# Editing a minibinder against a proline-bearing loop of RidA

A proline stands out at this site, in a target loop just after a phenylalanine, a tyrosine and a glycine. The target is the enamine deaminase RidA from Actinomycetes, which clears reactive enamine intermediates, and the binder is a 92-residue minibinder.

Target sequence: MTGKRGLGPLFYGPAEQPWSRGAAAGDFVFLSGIDGVIDDEGRTVAGIAGQTRTTLDRIRALLADAGAEPDDIVQLDQFVADPAERAEYMRARDEWFAEHAPGLLDERSYASLLIYPALATPQMRVEIRAVAHKKEES

Starting binder: SFYLNPGAQALGRRALLAALESPDAGIRDRTRAAIAAALKNPDDDSIRIDVPPLNPEQRRVVNALLTDIRIFMAGRTVDEITDLLRESVRRE

At the start, binder Ile69, Met73, Leu84 and Leu85 gather around that proline, Pro14, while binder Thr67, Asp68 and Ile71 lie against target Ile38. All structures and outcomes here come from computation, and none from experiment. Each mutant is built on and compared with the baseline, the best design so far.

## F72K and L85I

The F72K, L85I mutant is predicted to bind about as strongly as the baseline, which stays unchanged. Binder Phe72 rests against target Tyr12, Thr121 and Met124. Lysine keeps only Tyr12 of these but forms a salt bridge with target Asp35, so a polar gain may offset lost packing. Binder Ile85 meets target Pro14, as the leucine does.

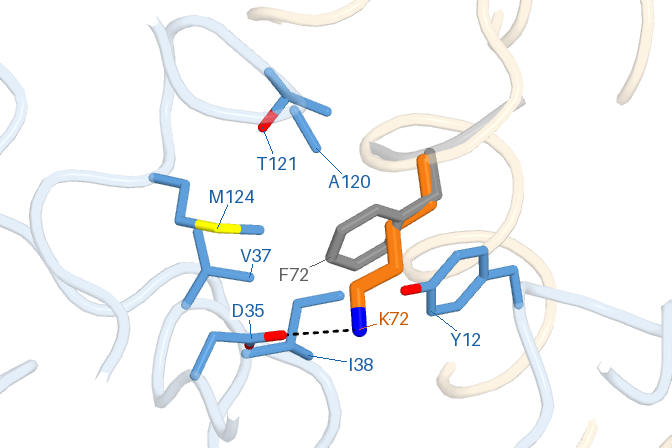
F72K, with the old side chain gray, the new one orange and target residues blue, including Tyr12, Asp35, Thr121 and Met124. These views use one predicted model apiece and draw its polar contacts as dashes; some don't hold up in repeat predictions, and the text doesn't count them.

## S1E and I69W

With S1E and I69W in place, predicted engagement is worse than the baseline's. Binder Ser1 touches target Tyr12 and hydrogen-bonds through its backbone to target Asp35. Glutamate gives up both and sits near the like charge of target Asp40. Binder Trp69 keeps target Pro14 and adds Gly13, but binder Asp68 loses its bond to that glycine's backbone. Either repulsion or crowding could be responsible.

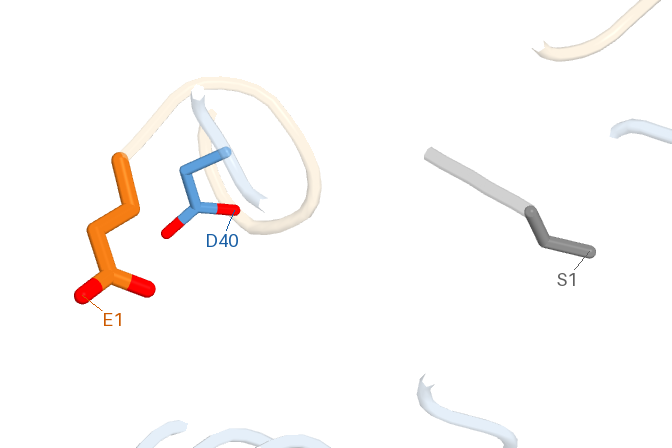
S1E beside target Asp40, with the old binder laid onto the new pose.

## D43N, N63H and L85F

Together, D43N, N63H and L85F disfavor binding in the model. Binder Asn43 preserves the hydrogen bond to target Gln123, and binder His63 bonds to the backbone of target Gly42, which the asparagine only grazes. Binder Phe85 stays on target Pro14, but its neighbor Leu84 leaves target Ala15. The larger ring may disturb this patch, though the contacts offer no clear explanation.

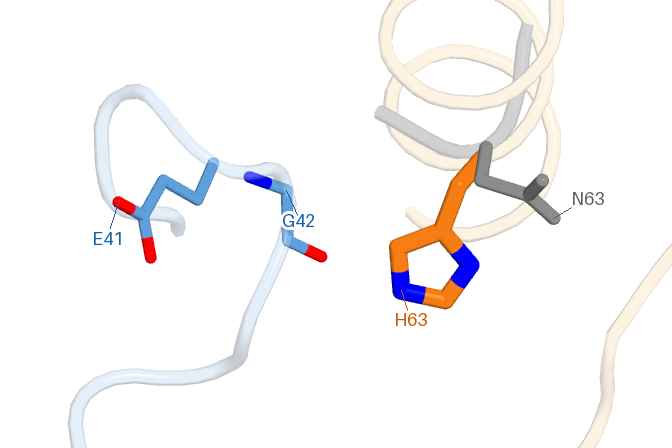
N63H beside target Glu41 and Gly42.

## D45A and L65Y

The D45A, L65Y mutant is predicted to be a weaker binder than the baseline. Alanine removes the hydrogen bond from binder Asp45 to target Thr44. Binder Tyr65 extends the leucine's contact with target Gly13 to Pro14 and bonds to the glycine backbone, while binder Arg13 leaves target Phe11. The new contacts apparently fail to repay the losses.

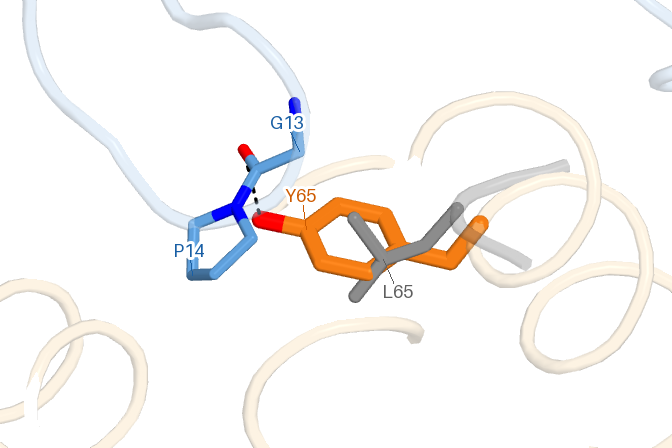
L65Y beside target Gly13 and Pro14.

## F72L, I81M and L85I

With F72L, I81M and L85I, modelled engagement is far worse. Binder Leu72 keeps target Tyr12 but loses Thr121 and Met124, as lysine does, without a salt bridge in return. Binder Met81 loses the isoleucine's marginal touch on target Pro14, while binder Ile85 stays there. Since L85I also appears in a neutral mutant, suspicion falls on the other two edits.

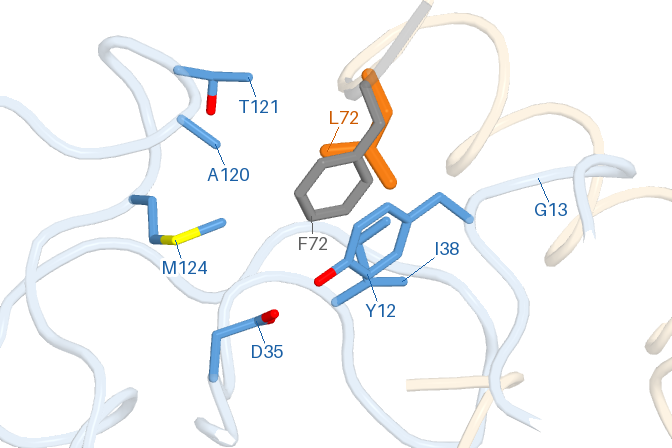
F72L among target Tyr12, Asp35, Thr121 and Met124.

## D43N and L65F

Pairing D43N with L65F is predicted to disfavor binding. Binder Asn43 again retains the bond to target Gln123, and binder Phe65 reaches target Pro14 as well as Gly13. Once more, binder Leu84 loses target Ala15. The cost could lie in bulk near the proline or in the charge removed by D43N.

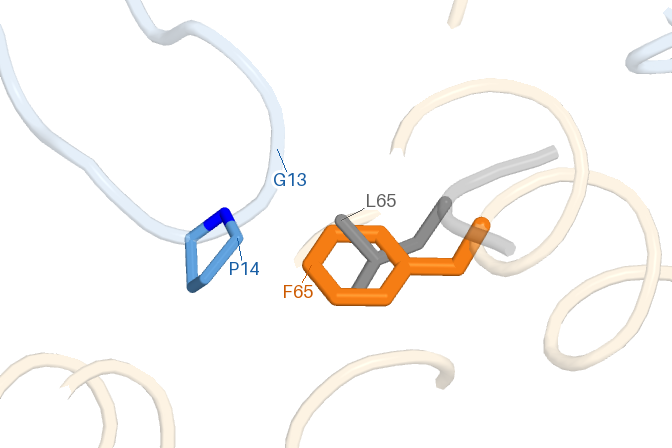
L65F beside target Gly13 and Pro14.

## F2W and F72Y

The F2W, F72Y mutant is predicted to be the stronger binder and becomes the baseline. Binder Phe2 only brushes target Phe11 and Arg21. Tryptophan lies against target Leu10, Arg21, Ile34, Arg58 and Leu62 and bonds to the Gly33 backbone.

Binder Tyr72 keeps the phenylalanine's packing and adds a hydrogen bond to target Asp35, combining the ring's contacts with the polar partner that lysine finds. Both edits are plausible contributors, and neither is tested alone.

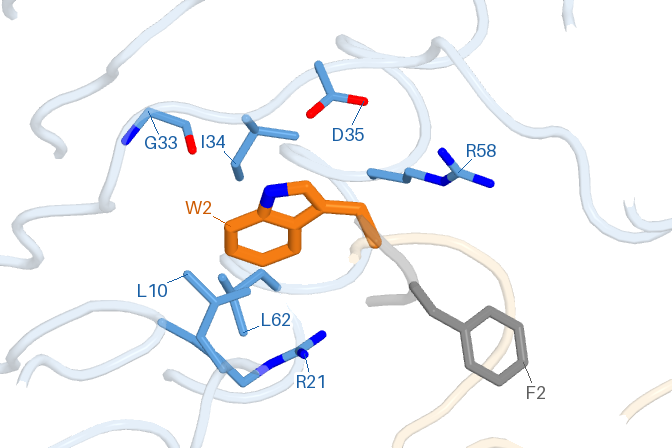
F2W among target Leu10, Arg21, Gly33, Ile34, Arg58 and Leu62.

## L4E and R91L

With L4E and R91L, the target is predicted to be engaged less well than by the new baseline. Binder Leu4 touches target Asp40 and bonds to it through the backbone, whereas glutamate moves to target Ala61. Replacing binder Arg91 removes a salt bridge with target Glu16. Both edits make the binder more negative, which probably suits this acidic site poorly.

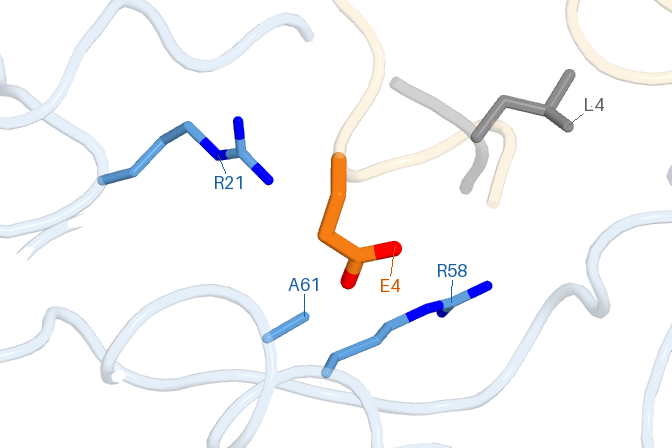
L4E near target Arg21, Arg58 and Ala61, with the old binder laid onto the new pose.

## L4D and R13V

L4D with R13V strongly disfavors computed binding. Binder Asp4 trades the leucine's contacts with target Asp40 for a salt bridge with target Arg21. Binder Val13 touches target Pro14 instead of Phe11, where the long arginine rests. The new ion pair does not rescue the mutant, perhaps because of that lost packing or the more negative charge.

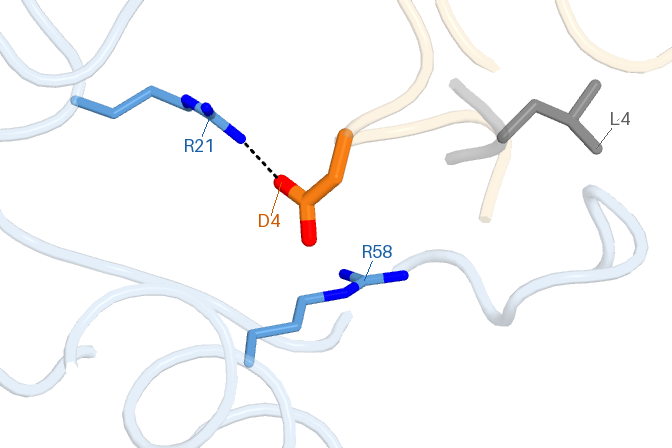
L4D near target Arg21 and Arg58, with the old binder laid onto the new pose.

## R13M, R70N and I81Y

The R13M, R70N, I81Y mutant is predicted to be a far weaker binder. In the baseline, binder Arg13 lies on target Phe11, while binder Arg70 and Ile81 skim target Thr44 and Pro14, respectively. The mutant cannot be placed reliably on the target, so there are no trustworthy new contacts to explain the drop.

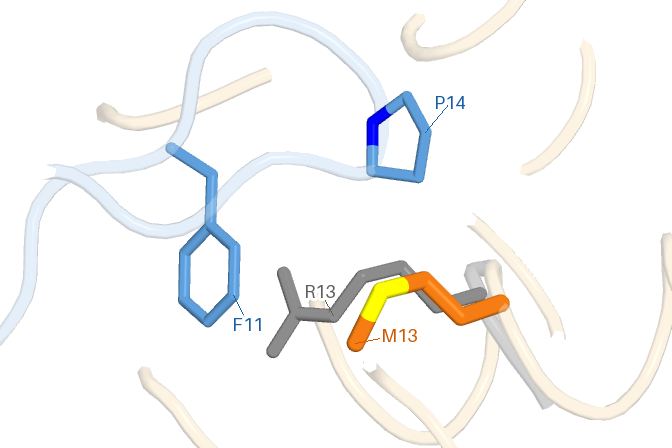
R13M with target Phe11 and Pro14.

## L65F and D68E

With L65F and D68E in place, predicted engagement is far worse. Binder Phe65 still touches target Gly13, and binder Glu68 keeps the aspartate's bond to the Gly13 backbone and its packing against target Gly13 and Ile38. The unchanged partners explain little, but both side chains grow beside the same glycine, which suggests crowding. The binder's N-terminus also shifts, with Trp2 leaving target Leu10 and Arg21.

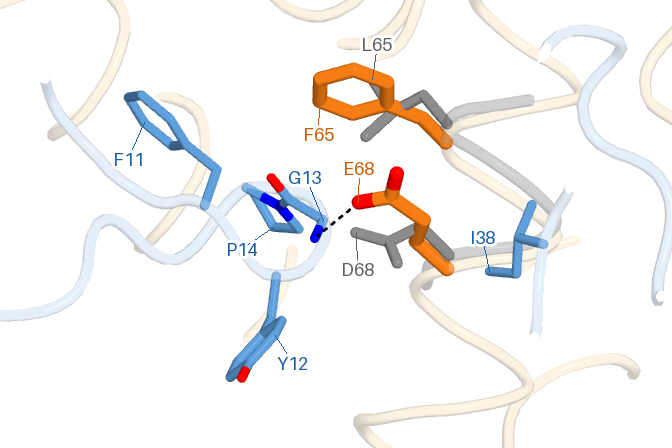
D68E and L65F near target Tyr12, Gly13, Pro14 and Ile38.

## D68S and L84H

D68S with L84H favors predicted binding, and both pass into the baseline. Binder Ser68 keeps the bond to the target Gly13 backbone while shedding the aspartate's packing, and binder Leu65 now reaches target Pro14. Binder His84 covers target Pro14 and Ala15, as leucine does. A small, neutral residue at 68 may let the helix settle against the loop.

Binder Trp2 loses target Leu10 and Arg21 here too, so those contacts appear dispensable.

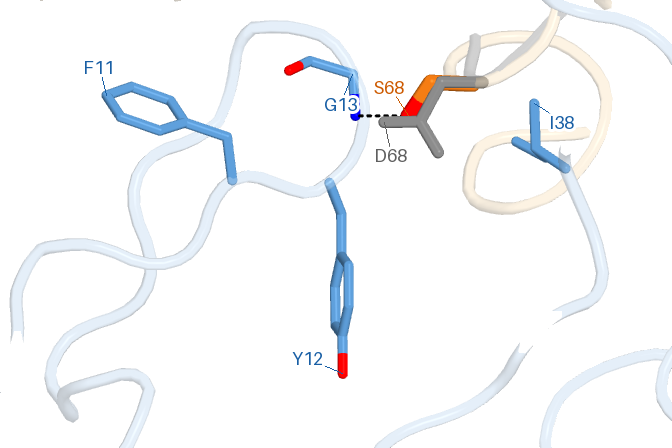
D68S near target Phe11, Tyr12, Gly13 and Ile38.

## R13M and I71S

The R13M, I71S mutant is computed to bind far more weakly than this baseline. Binder Met13 retains the arginine's contacts with target Phe11 and Pro14. Binder Ile71, however, sits against target Ile38 and Gln123, and serine hardly reaches the surface. Hydrogen bonds from binder Pro42 and Asp45 to target Gln123 and Thr44 also disappear. Losing the isoleucine is the more visible cause, although both mutants carrying R13M fare badly.

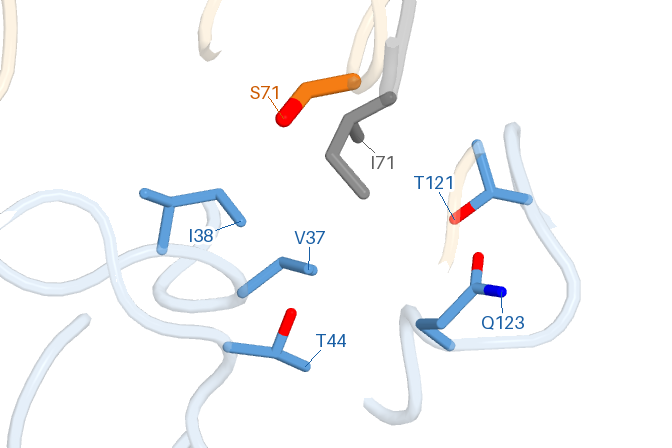
I71S among target Val37, Ile38, Thr44, Thr121 and Gln123.

## M73Q and H84L

With M73Q and H84L, modelled engagement about matches the baseline, and neither edit is kept. Binder Gln73 swaps the methionine's packing on target Tyr12 for a bond to its backbone. Binder Leu84 covers target Pro14 and Ala15 just as histidine does. This hints that D68S matters more than L84H in the earlier gain, though M73Q clouds the comparison.

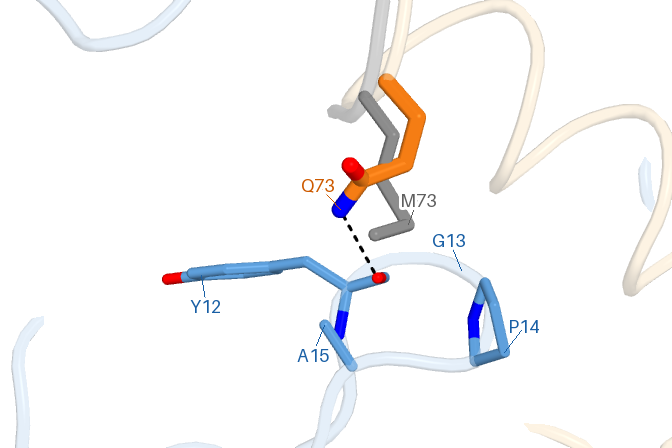
M73Q beside target Tyr12, Gly13, Pro14 and Ala15.

## D45L and R91S

D45L with R91S is predicted to disfavor binding sharply. Binder Asp45 hydrogen-bonds with target Arg43 and Thr44, whereas leucine offers only packing against target Thr44 and Gln123. Binder Ser91 loses the arginine's salt bridge with target Glu16, and binder Pro42 and Ile71 lose target Gln123. Removing polar anchors in separate regions probably accounts for the drop, in unknown shares.

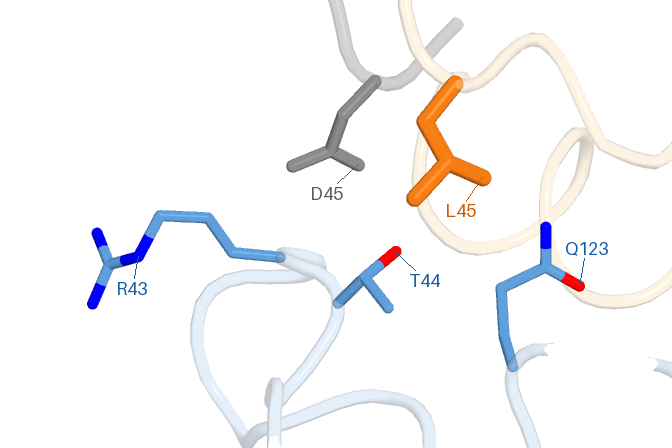
D45L near target Arg43, Thr44 and Gln123.

## L4R, A8K and S88A

The L4R, A8K, S88A mutant is predicted to be the stronger binder, and all three edits are kept. Binder Leu4, by now against target Leu62, becomes an arginine that pairs with target Asp65. Nearby, binder Tyr3 gains a backbone-to-backbone bond with target Asp40. Binder position 8 has no lasting contact before or after, and position 88 only grazes target Phe11 and Pro14. The contacts point to L4R without isolating it, and the lysine's charge could help at a distance.

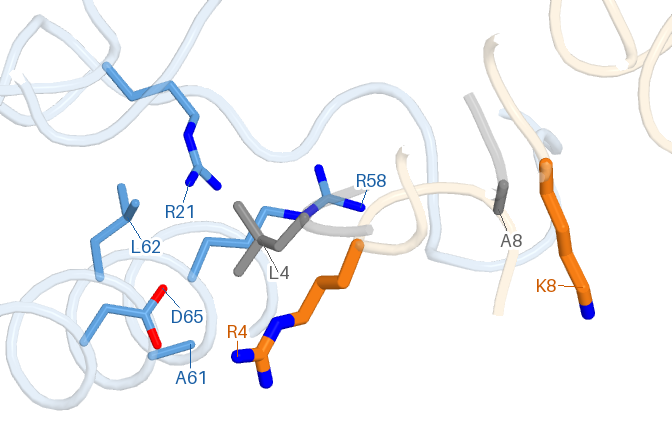
L4R and A8K with target Arg21, Arg58, Ala61, Leu62 and Asp65.

## What this target wants from a binder

The best design overall carries F2W, L4R, A8K, D68S, F72Y, L84H and S88A. It is predicted to bind far better than the start, with a confidently modelled interface.

Final binder: SWYRNPGKQALGRRALLAALESPDAGIRDRTRAAIAAALKNPDDDSIRIDVPPLNPEQRRVVNALLTSIRIYMAGRTVDEITDHLREAVRRE

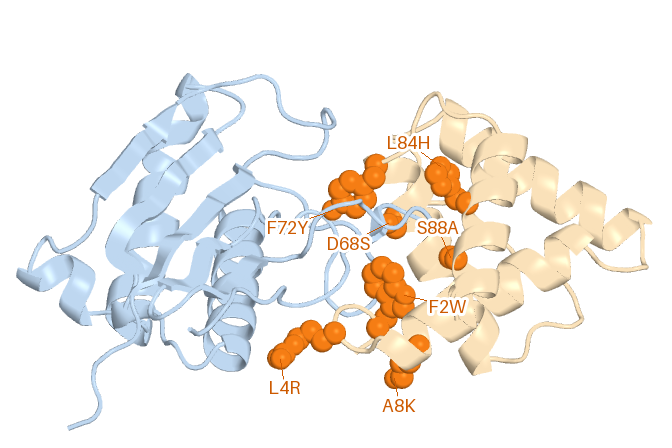
The final complex, with the target pale blue, the binder pale orange and side chains that differ from the start as orange spheres.

Around target Gly13 and Pro14, the predictions favor close packing without added bulk: aliphatic side chains at binder positions 65, 69, 81 and 85, histidine or leucine at 84, and a small hydrogen-bonding residue at 68. Against target Ile38, they favor keeping binder Thr67 and the hydrophobic Ile71. Binder position 72 appears best served by tyrosine, whose ring meets target Tyr12 while its hydroxyl can reach Asp35.

At the rim, the predictions favor polar partners: binder Asp43 with target Gln123, binder Asp45 with target Thr44, and binder Arg4 and Arg91 with target Asp65 and Glu16. Binder Arg13 stays on target Phe11, and binder Trp2 and Tyr3 end up bonding backbone to backbone with target Asp40.

The modelled results argue against acidic residues at binder positions 1 and 4, aromatic rings at 65, 69, 81 or 85, a small polar residue at 71, and giving up Arg13, Asp45 or Arg91. Every mutant combines edits, so each of these preferences remains an inference.